# Side-chain replacements in a nanobody against a DUF4143 protein

The target was the DUF4143 domain-containing protein from Parachlamydia acanthamoebae.

Target sequence: MHTFNLSLNFGKLLENQVYLDLRRQKKEIFYYSTSEGYEIDFITKVREGQFEMIQVVWDKSDPLTFEREERALISAEKELGIKGRMIDYETYLKSFQTF

Starting nanobody, numbered sequentially rather than by an antibody scheme: QVQLVESGGGLVQAGDSLTLSCAASGRTSSIYQMGWFRQHPGKEREFVASIIVSGGGKYYADSVKGRFTISRDDVKNMVYLQMNSLKPEDTAVYYCAAGVSKDPSFGEEDFDYWGQGTQVTVSS

Folding the sequences together gives this model.
């Protein structure tokens, strides 16, 4: 499927851009897999003793992808007791433009 | 009061797989998570992976994501590190570690008990 493959590629590209931005900010980056097997894209240290989870979704209007990433984040927030946030294409462009 | 004994290290070639094991004994009821650190020559120990004892959530360092898998056998009090697609850069002494803190823990100072270490050498 041409559209499916293109959408998957954009999602992976966005994850990579978020990764590089975190690296440029000199953030430590870790990965979490929940007890149910959901994967969190990134965990970073905000400050000493404070962490946040970041889940990336290319297009939050795509219900299959959004629901999967949201479930992963909710599951991990429940397990770890720390906050998470979703980053999509629009959110990413706004943060990039404020550099 | 907690003893950790690693096993499974050795010499392998790039691209090979290897499984490390860690046996925990003693007063293990206070342990919240167990995991692995590694120390490259001349460097400080760095976090590799850990597993939360209750529930089984898993953390991974960026450098090993997708190649290494941590797992636990609750009955045997064993933790395993499956290392796939090994690279020369994975060459290090690997240490099993255990901690009582419930906070996300990625530094040496966050873990309370340590094994003796097992050497993994990956040749090109």
């Amino acid at each position: 499927m041409h559209t499916f493959n293109l959408s998957l590629n954009f999602g992976k590209l966005l994850e990579n851009q978020v990764y590089l931005d975190l690296r440029r900010q000199k953030k430590e980056i870790f990965y979490y897999s929940t007890s149910e097997g959901y994967e969190i894209d990134f965990i970073t240290k905000v400050r000493e003793g404070q962490f946040e989870m970041i889940q990336v979704v290319w297009d939050k209007s795509d219900p299959l992808t959004f629901e999967r990433e949201e479930r992963a984040l909710i599951s991990a927030e429940k397990e770890l007791g720390i906050k998470g946030r979703m980053i999509d294409y629009e959110t990413y462009l706004k943060s990039f433009q404020t550099f | 009061q907690v003893q950790l004994v690693e096993s499974g290290g050795g010499l392998v070639q790039a691209g090979d797989s290897l499984t490390l094991s860690c046996a925990a004994s003693g007063r293990t009821s206070s342990i919240y998570q167990m995991g692995w650190f590694r120390q490259h020559p001349g460097k400080e120990r760095e976090f590799v992976a850990s597993i939360i004892v209750s529930g089984g959530g898993k953390y991974y360092a960026d450098s090993v994501k997708g190649r290494f898998t941590i797992s636990r056998d609750d009955v045997k009090n064993m933790v395993y590190l499956q290392m796939n697609s090994l690279k020369p850069e994975d060459t290090a002494v690997y240490y099993c570690a255990a901690g009582v803190s419930k906070d996300p823990s990625f530094g040496e100072e966050d873990f309370d008990y340590w094994g003796q270490g097992t050497q993994v050498t990956v040749s090109s």

Every structure and change in binding described here was predicted, and none was measured.

1. Introducing P104D in the binder's CDR3 was predicted to lower binding to the target sharply. The proline had rested against target F51, whereas the aspartate mutant could not be placed on the target with any confidence. A carboxylate is costly to strip of water and gets little back from a phenyl ring, so the likely trouble was a charge on a nonpolar surface. The starting design remained the baseline.

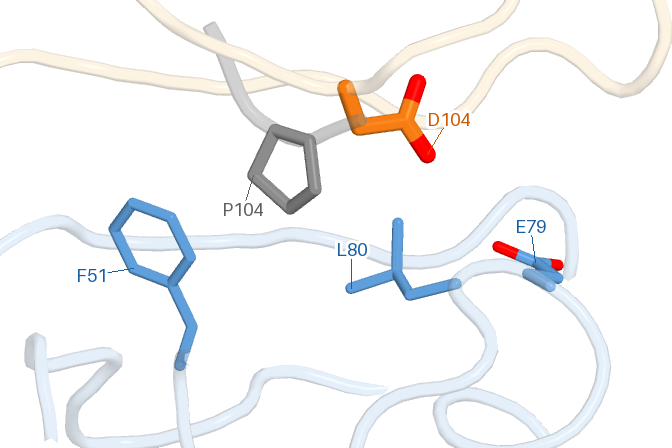
Binder P104D beside target F51, E79 and L80, with the old side chain in gray, the new one in orange and target residues in blue. Only one of the repeated predictions is pictured each time, with dashes for its possible hydrogen bonds; the description keeps to bonds found in a majority of the models.

2. Once Y59F was made in CDR2, the binder was predicted to bind the target more tightly. The tyrosine had lain against target Y32, I43 and L80, and the phenylalanine kept those same partners, so the contacts alone did not explain the gain. Possibly the hydroxyl had been partly buried in this hydrophobic patch without a good hydrogen bond to compensate. Y59F was carried forward as the new baseline.

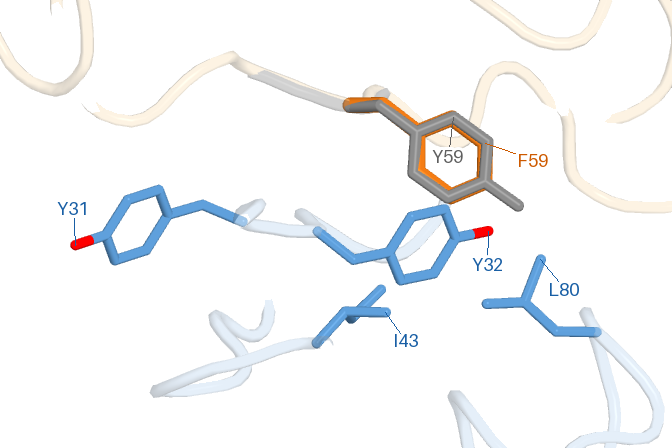
Binder Y59F among target Y31, Y32, I43 and L80.

3. Carrying I52V in CDR2, the binder was predicted to bind worse than the baseline. The isoleucine had only grazed target Y32 and L80, and valine, shorter by a carbon, made no consistent contact with the target. Since both side chains are hydrophobic and beta-branched, the difference probably came down to reach, with even that light contact worth having. The isoleucine stayed.

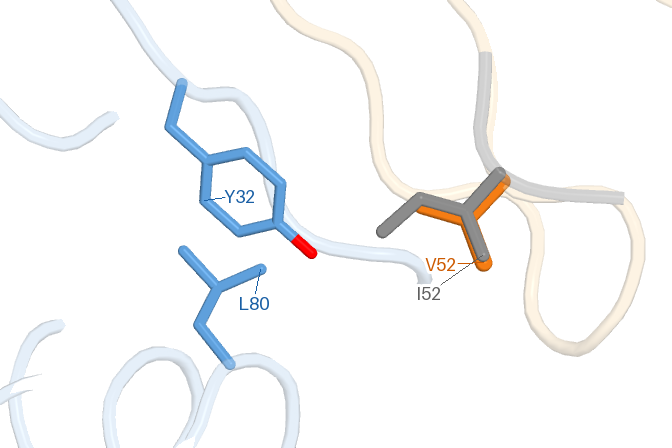
Binder I52V next to target Y32 and L80.

4. Introducing G57V in CDR2 lowered predicted binding by a wide margin. The glycine had skimmed target Y32, S33, T34 and S35, as well as E79, and with valine no reliable bound arrangement emerged. Glycine lets a loop pass close to another chain and adopt backbone angles that are difficult for a branched residue. Either property could have mattered here, and the mutant was dropped.

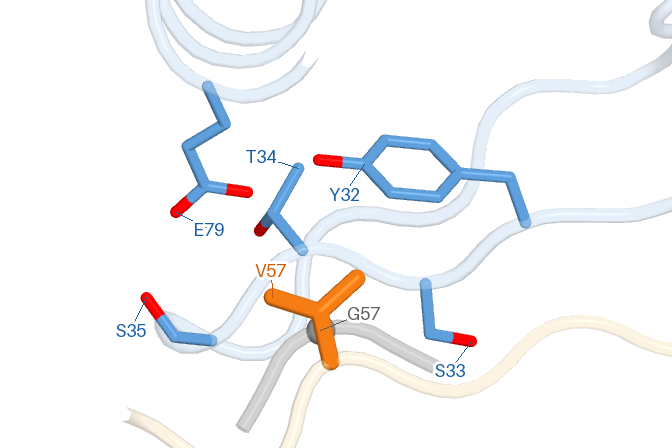
Binder G57V with target Y32, S33, T34, S35 and E79.

5. With G55D in place in CDR2, the binder was expected to hold the target far more loosely. The glycine had made only a glancing contact with target S35. The aspartate sat more fully against that serine, but it also brought its negative charge close to target E79. Repulsion between the carboxylates plausibly outweighed the added contact, and the baseline kept its glycine.

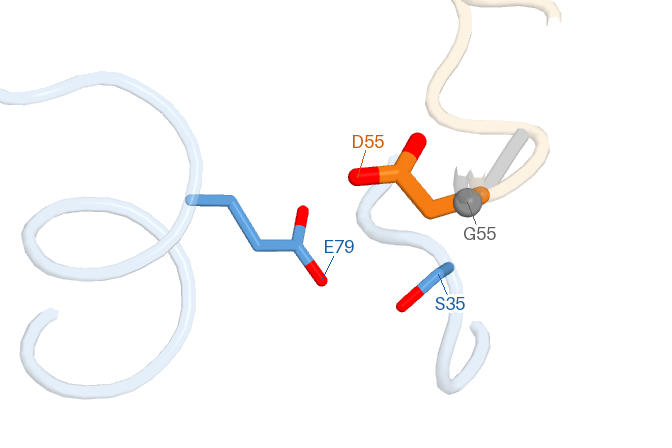
Binder G55D near target S35 and E79.

6. Carrying K58D in CDR2, the binder was predicted to bind much like the baseline. The lysine had formed a main-chain hydrogen bond with the backbone of target S33, and the aspartate preserved it. A backbone hydrogen bond also appeared between binder G57 and target Y32, without evident benefit. An interaction made through the main chain would explain why reversing the side-chain charge mattered so little. The replacement was not retained.

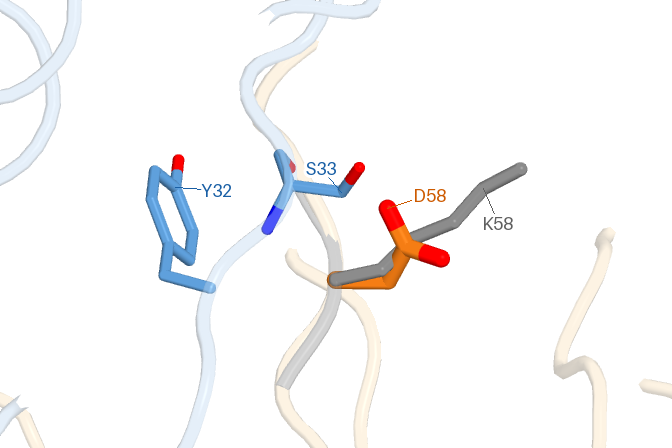
Binder K58D alongside target Y32 and S33.

7. Introducing F59R in CDR2 was predicted to weaken binding severely. The phenylalanine had been seated against target Y32, I43 and L80, while the arginine mutant gave no trustworthy model of the complex. Arginine is long enough to reach such a patch, but it ends in a charged group that needs water or hydrogen-bond acceptors. It was presumably a poor substitute for a nonpolar ring among these neighbors, and F59 was kept.

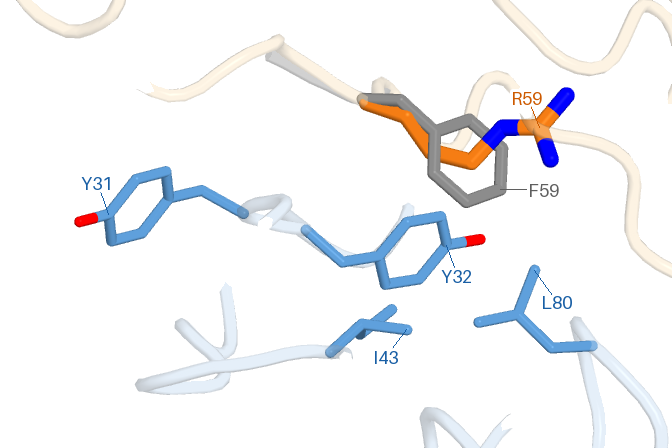
Binder F59R with target Y31, Y32, I43 and L80.

8. Once G55T was made in CDR2, the binder was computed to bind the target about as before. The threonine brushed target S35, as the glycine had, and also lightly met target Y32. Position 55 could evidently accommodate a side chain, even a branched one, which pointed to charge rather than bulk as the problem with the earlier aspartate. The baseline was unchanged.

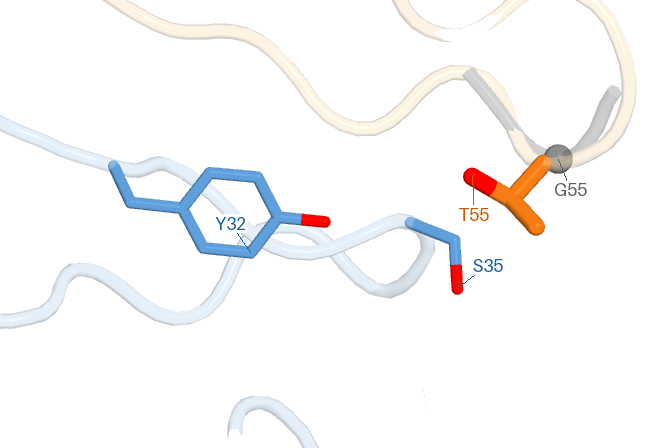
Binder G55T beside target Y32 and S35.

9. Carrying F106S in CDR3, the binder was predicted to bind far worse than the baseline. The phenylalanine had spanned the rings of target F30 and F51. The serine still contacted F30 but no longer reached F51. A small polar side chain covers little of an aromatic surface, so the loss of buried hydrophobic area was the most likely cause. The phenylalanine was retained.

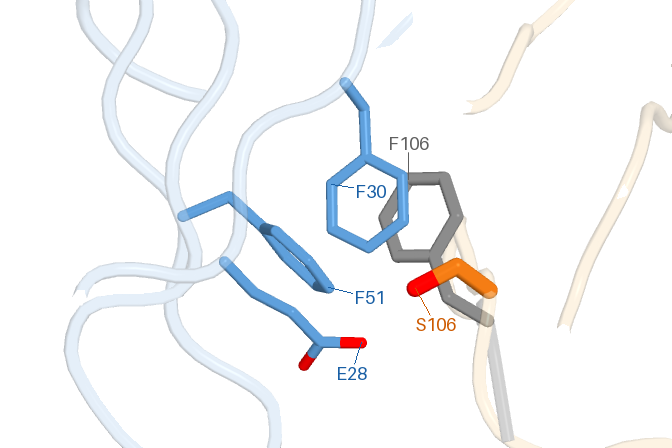
Binder F106S near target E28, F30 and F51.

10. Introducing F59W in CDR2 left predicted binding essentially intact. The tryptophan kept the phenylalanine's contacts with target Y32, I43 and L80 and extended to target F30 and I82. The patch therefore seemed to have room for a larger aromatic group, although the wider footprint brought no clear gain, for reasons the contacts did not reveal. Phenylalanine remained in the baseline.

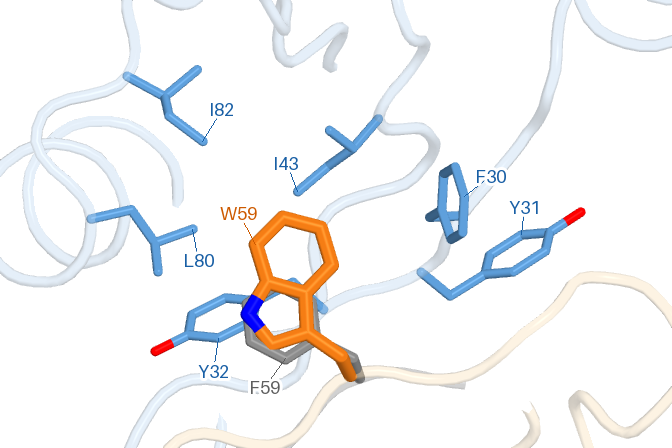
Binder F59W among target F30, Y31, Y32, I43, L80 and I82.

11. With K58E in place in CDR2, the binder was expected to bind the target much as it had before. The glutamate maintained the backbone pairing with target S33, and binder G57 again picked up a backbone hydrogen bond to target Y32. This echoed the aspartate mutant and strengthened the inference that position 58 contributed mainly through its main chain. The lysine was left as it was.

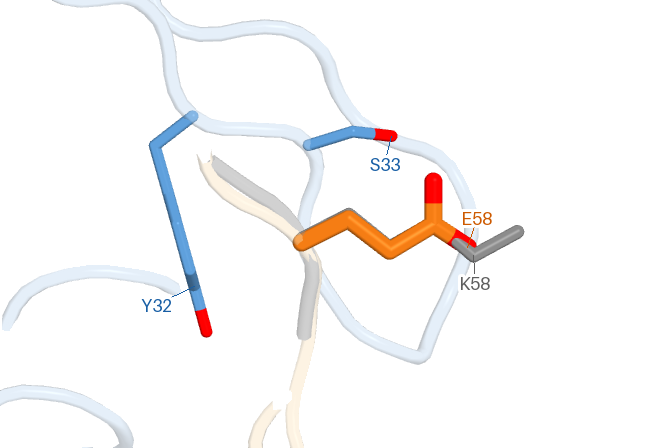
Binder K58E alongside target Y32 and S33.

12. Carrying G57R in CDR2, the binder fell far below the baseline in predicted binding. The glycine had lain lightly along target Y32 through S35 and E79, but the arginine mutant had no convincing docked position. A positive charge might have paired with target E79, yet the outcome resembled that of valine. Similar results from such different side chains suggested a constraint of space or backbone shape, and the glycine stayed.

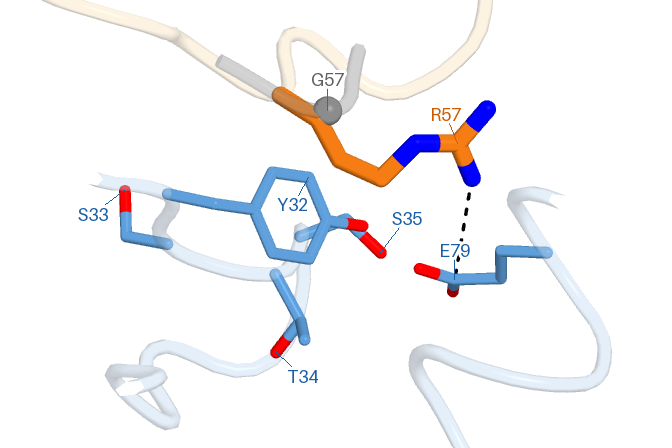
Binder G57R with target Y32, S33, T34, S35 and E79.

13. Introducing P104I in CDR3 was predicted to raise binding to the target. In the baseline model the proline leaned on target I82, whereas the isoleucine engaged target F51, L80 and I82 together. A branched aliphatic side chain probably filled this nonpolar surface better than the compact proline ring, a reading that also fitted the poor result with aspartate. P104I joined Y59F in the baseline.

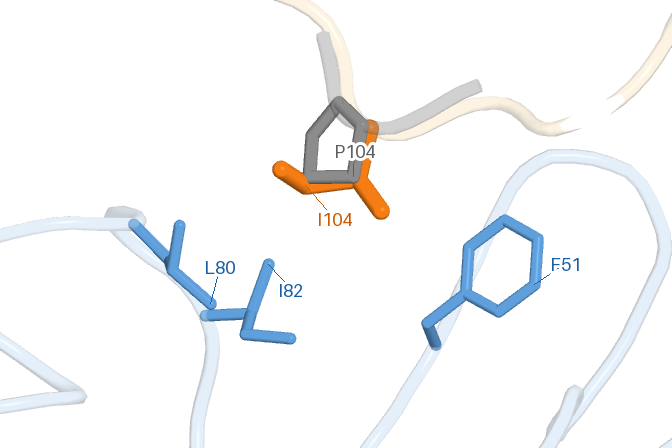
Binder P104I next to target F51, L80 and I82.

14. Once G55T was made in CDR2 of this updated baseline, the binder was again predicted to bind about as before. Glycine and threonine alike made only marginal contact with target S35. The change in CDR3 had apparently not altered the tolerance of this position for a small neutral side chain, nor given the threonine anything useful to do. It was not carried forward.

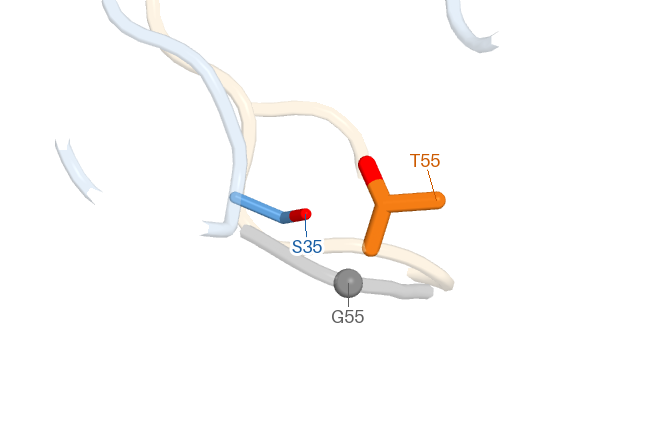
Binder G55T beside target S35.

15. Carrying G57S in CDR2, the binder was computed to bind much worse than the baseline. Where the glycine had just skirted target Y32 through S35, the serine pressed against target T34 and formed hydrogen bonds to the backbone of S35 and to E79. Those contacts looked favorable and did not account for the loss. Taken with valine and arginine, the result suggested that even a small side chain crowded or strained the loop, so G57 was kept.

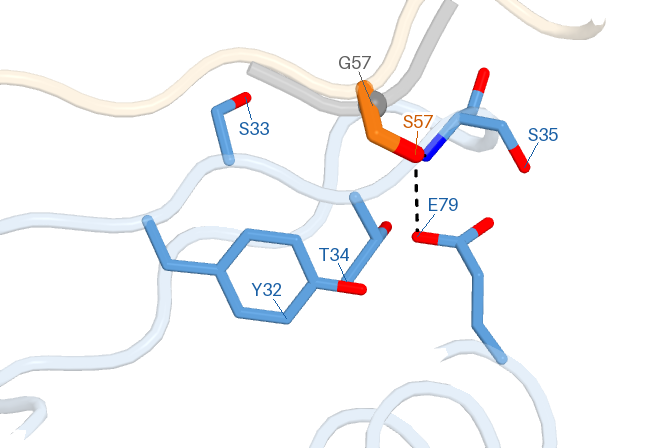
Binder G57S with target Y32, S33, T34, S35 and E79.

16. Introducing F106W in CDR3 was predicted to reduce binding greatly. The tryptophan retained the phenylalanine's contacts with target F30 and F51 and added target I43, so no lost partner explained the result. The larger indole may have fitted awkwardly or displaced its neighbors. With serine also faring badly, this site appeared to prefer something close to phenylalanine in size and shape. The mutant was set aside.

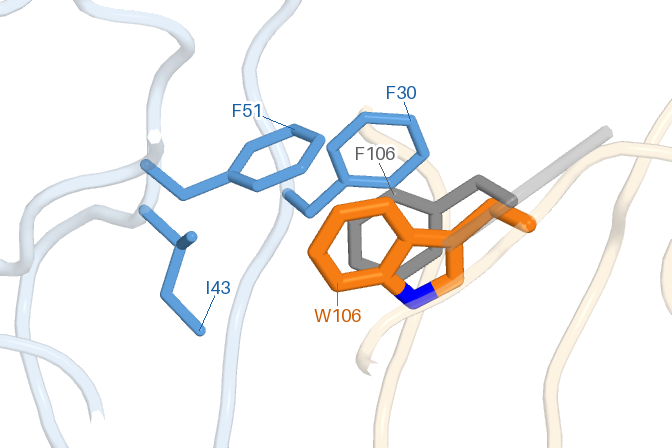
Binder F106W among target F30, I43 and F51.

The best design overall carried Y59F and P104I. It was predicted to bind far better than the starting nanobody, and its interface was modelled with confidence.

Final sequence: QVQLVESGGGLVQAGDSLTLSCAASGRTSSIYQMGWFRQHPGKEREFVASIIVSGGGKFYADSVKGRFTISRDDVKNMVYLQMNSLKPEDTAVYYCAAGVSKDISFGEEDFDYWGQGTQVTVSS

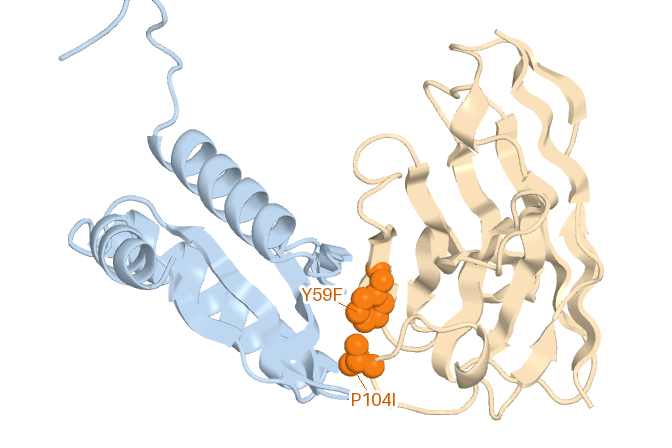
The whole final complex, with the target in pale blue, the binder in pale orange and the side chains from Y59F and P104I as orange spheres.

The predictions favored a binder that covered the target's hydrophobic surface with well-fitted nonpolar side chains. At binder position 59, facing target Y32, I43 and L80, phenylalanine was preferred to tyrosine, and tryptophan did about as well as phenylalanine. Position 104 did best with isoleucine against target F51, L80 and I82, and position 106 with phenylalanine across target F30 and F51. At position 52, isoleucine reached target Y32 where valine fell short.

Beside this surface, binder K58 and Y60 paired through their backbones with target S33 and Y31, respectively, and position 58 accepted either charge. In the final model's framework, binder F47 lay against target F30 and binder K65 against target Y31, while binder D62 hydrogen-bonded to target Y19 and Y31 and formed a salt bridge with target R23. The framework positions were never varied, so their preferences remained untested.

The predictions also favored keeping glycine at binder position 57, where every alternative tried was heavily penalized, and either glycine or threonine at 55. They argued against aspartate at 55 near target E79, against charges on the hydrophobic surface such as arginine at 59 or aspartate at 104, and against either shrinking 106 to serine or enlarging it to tryptophan.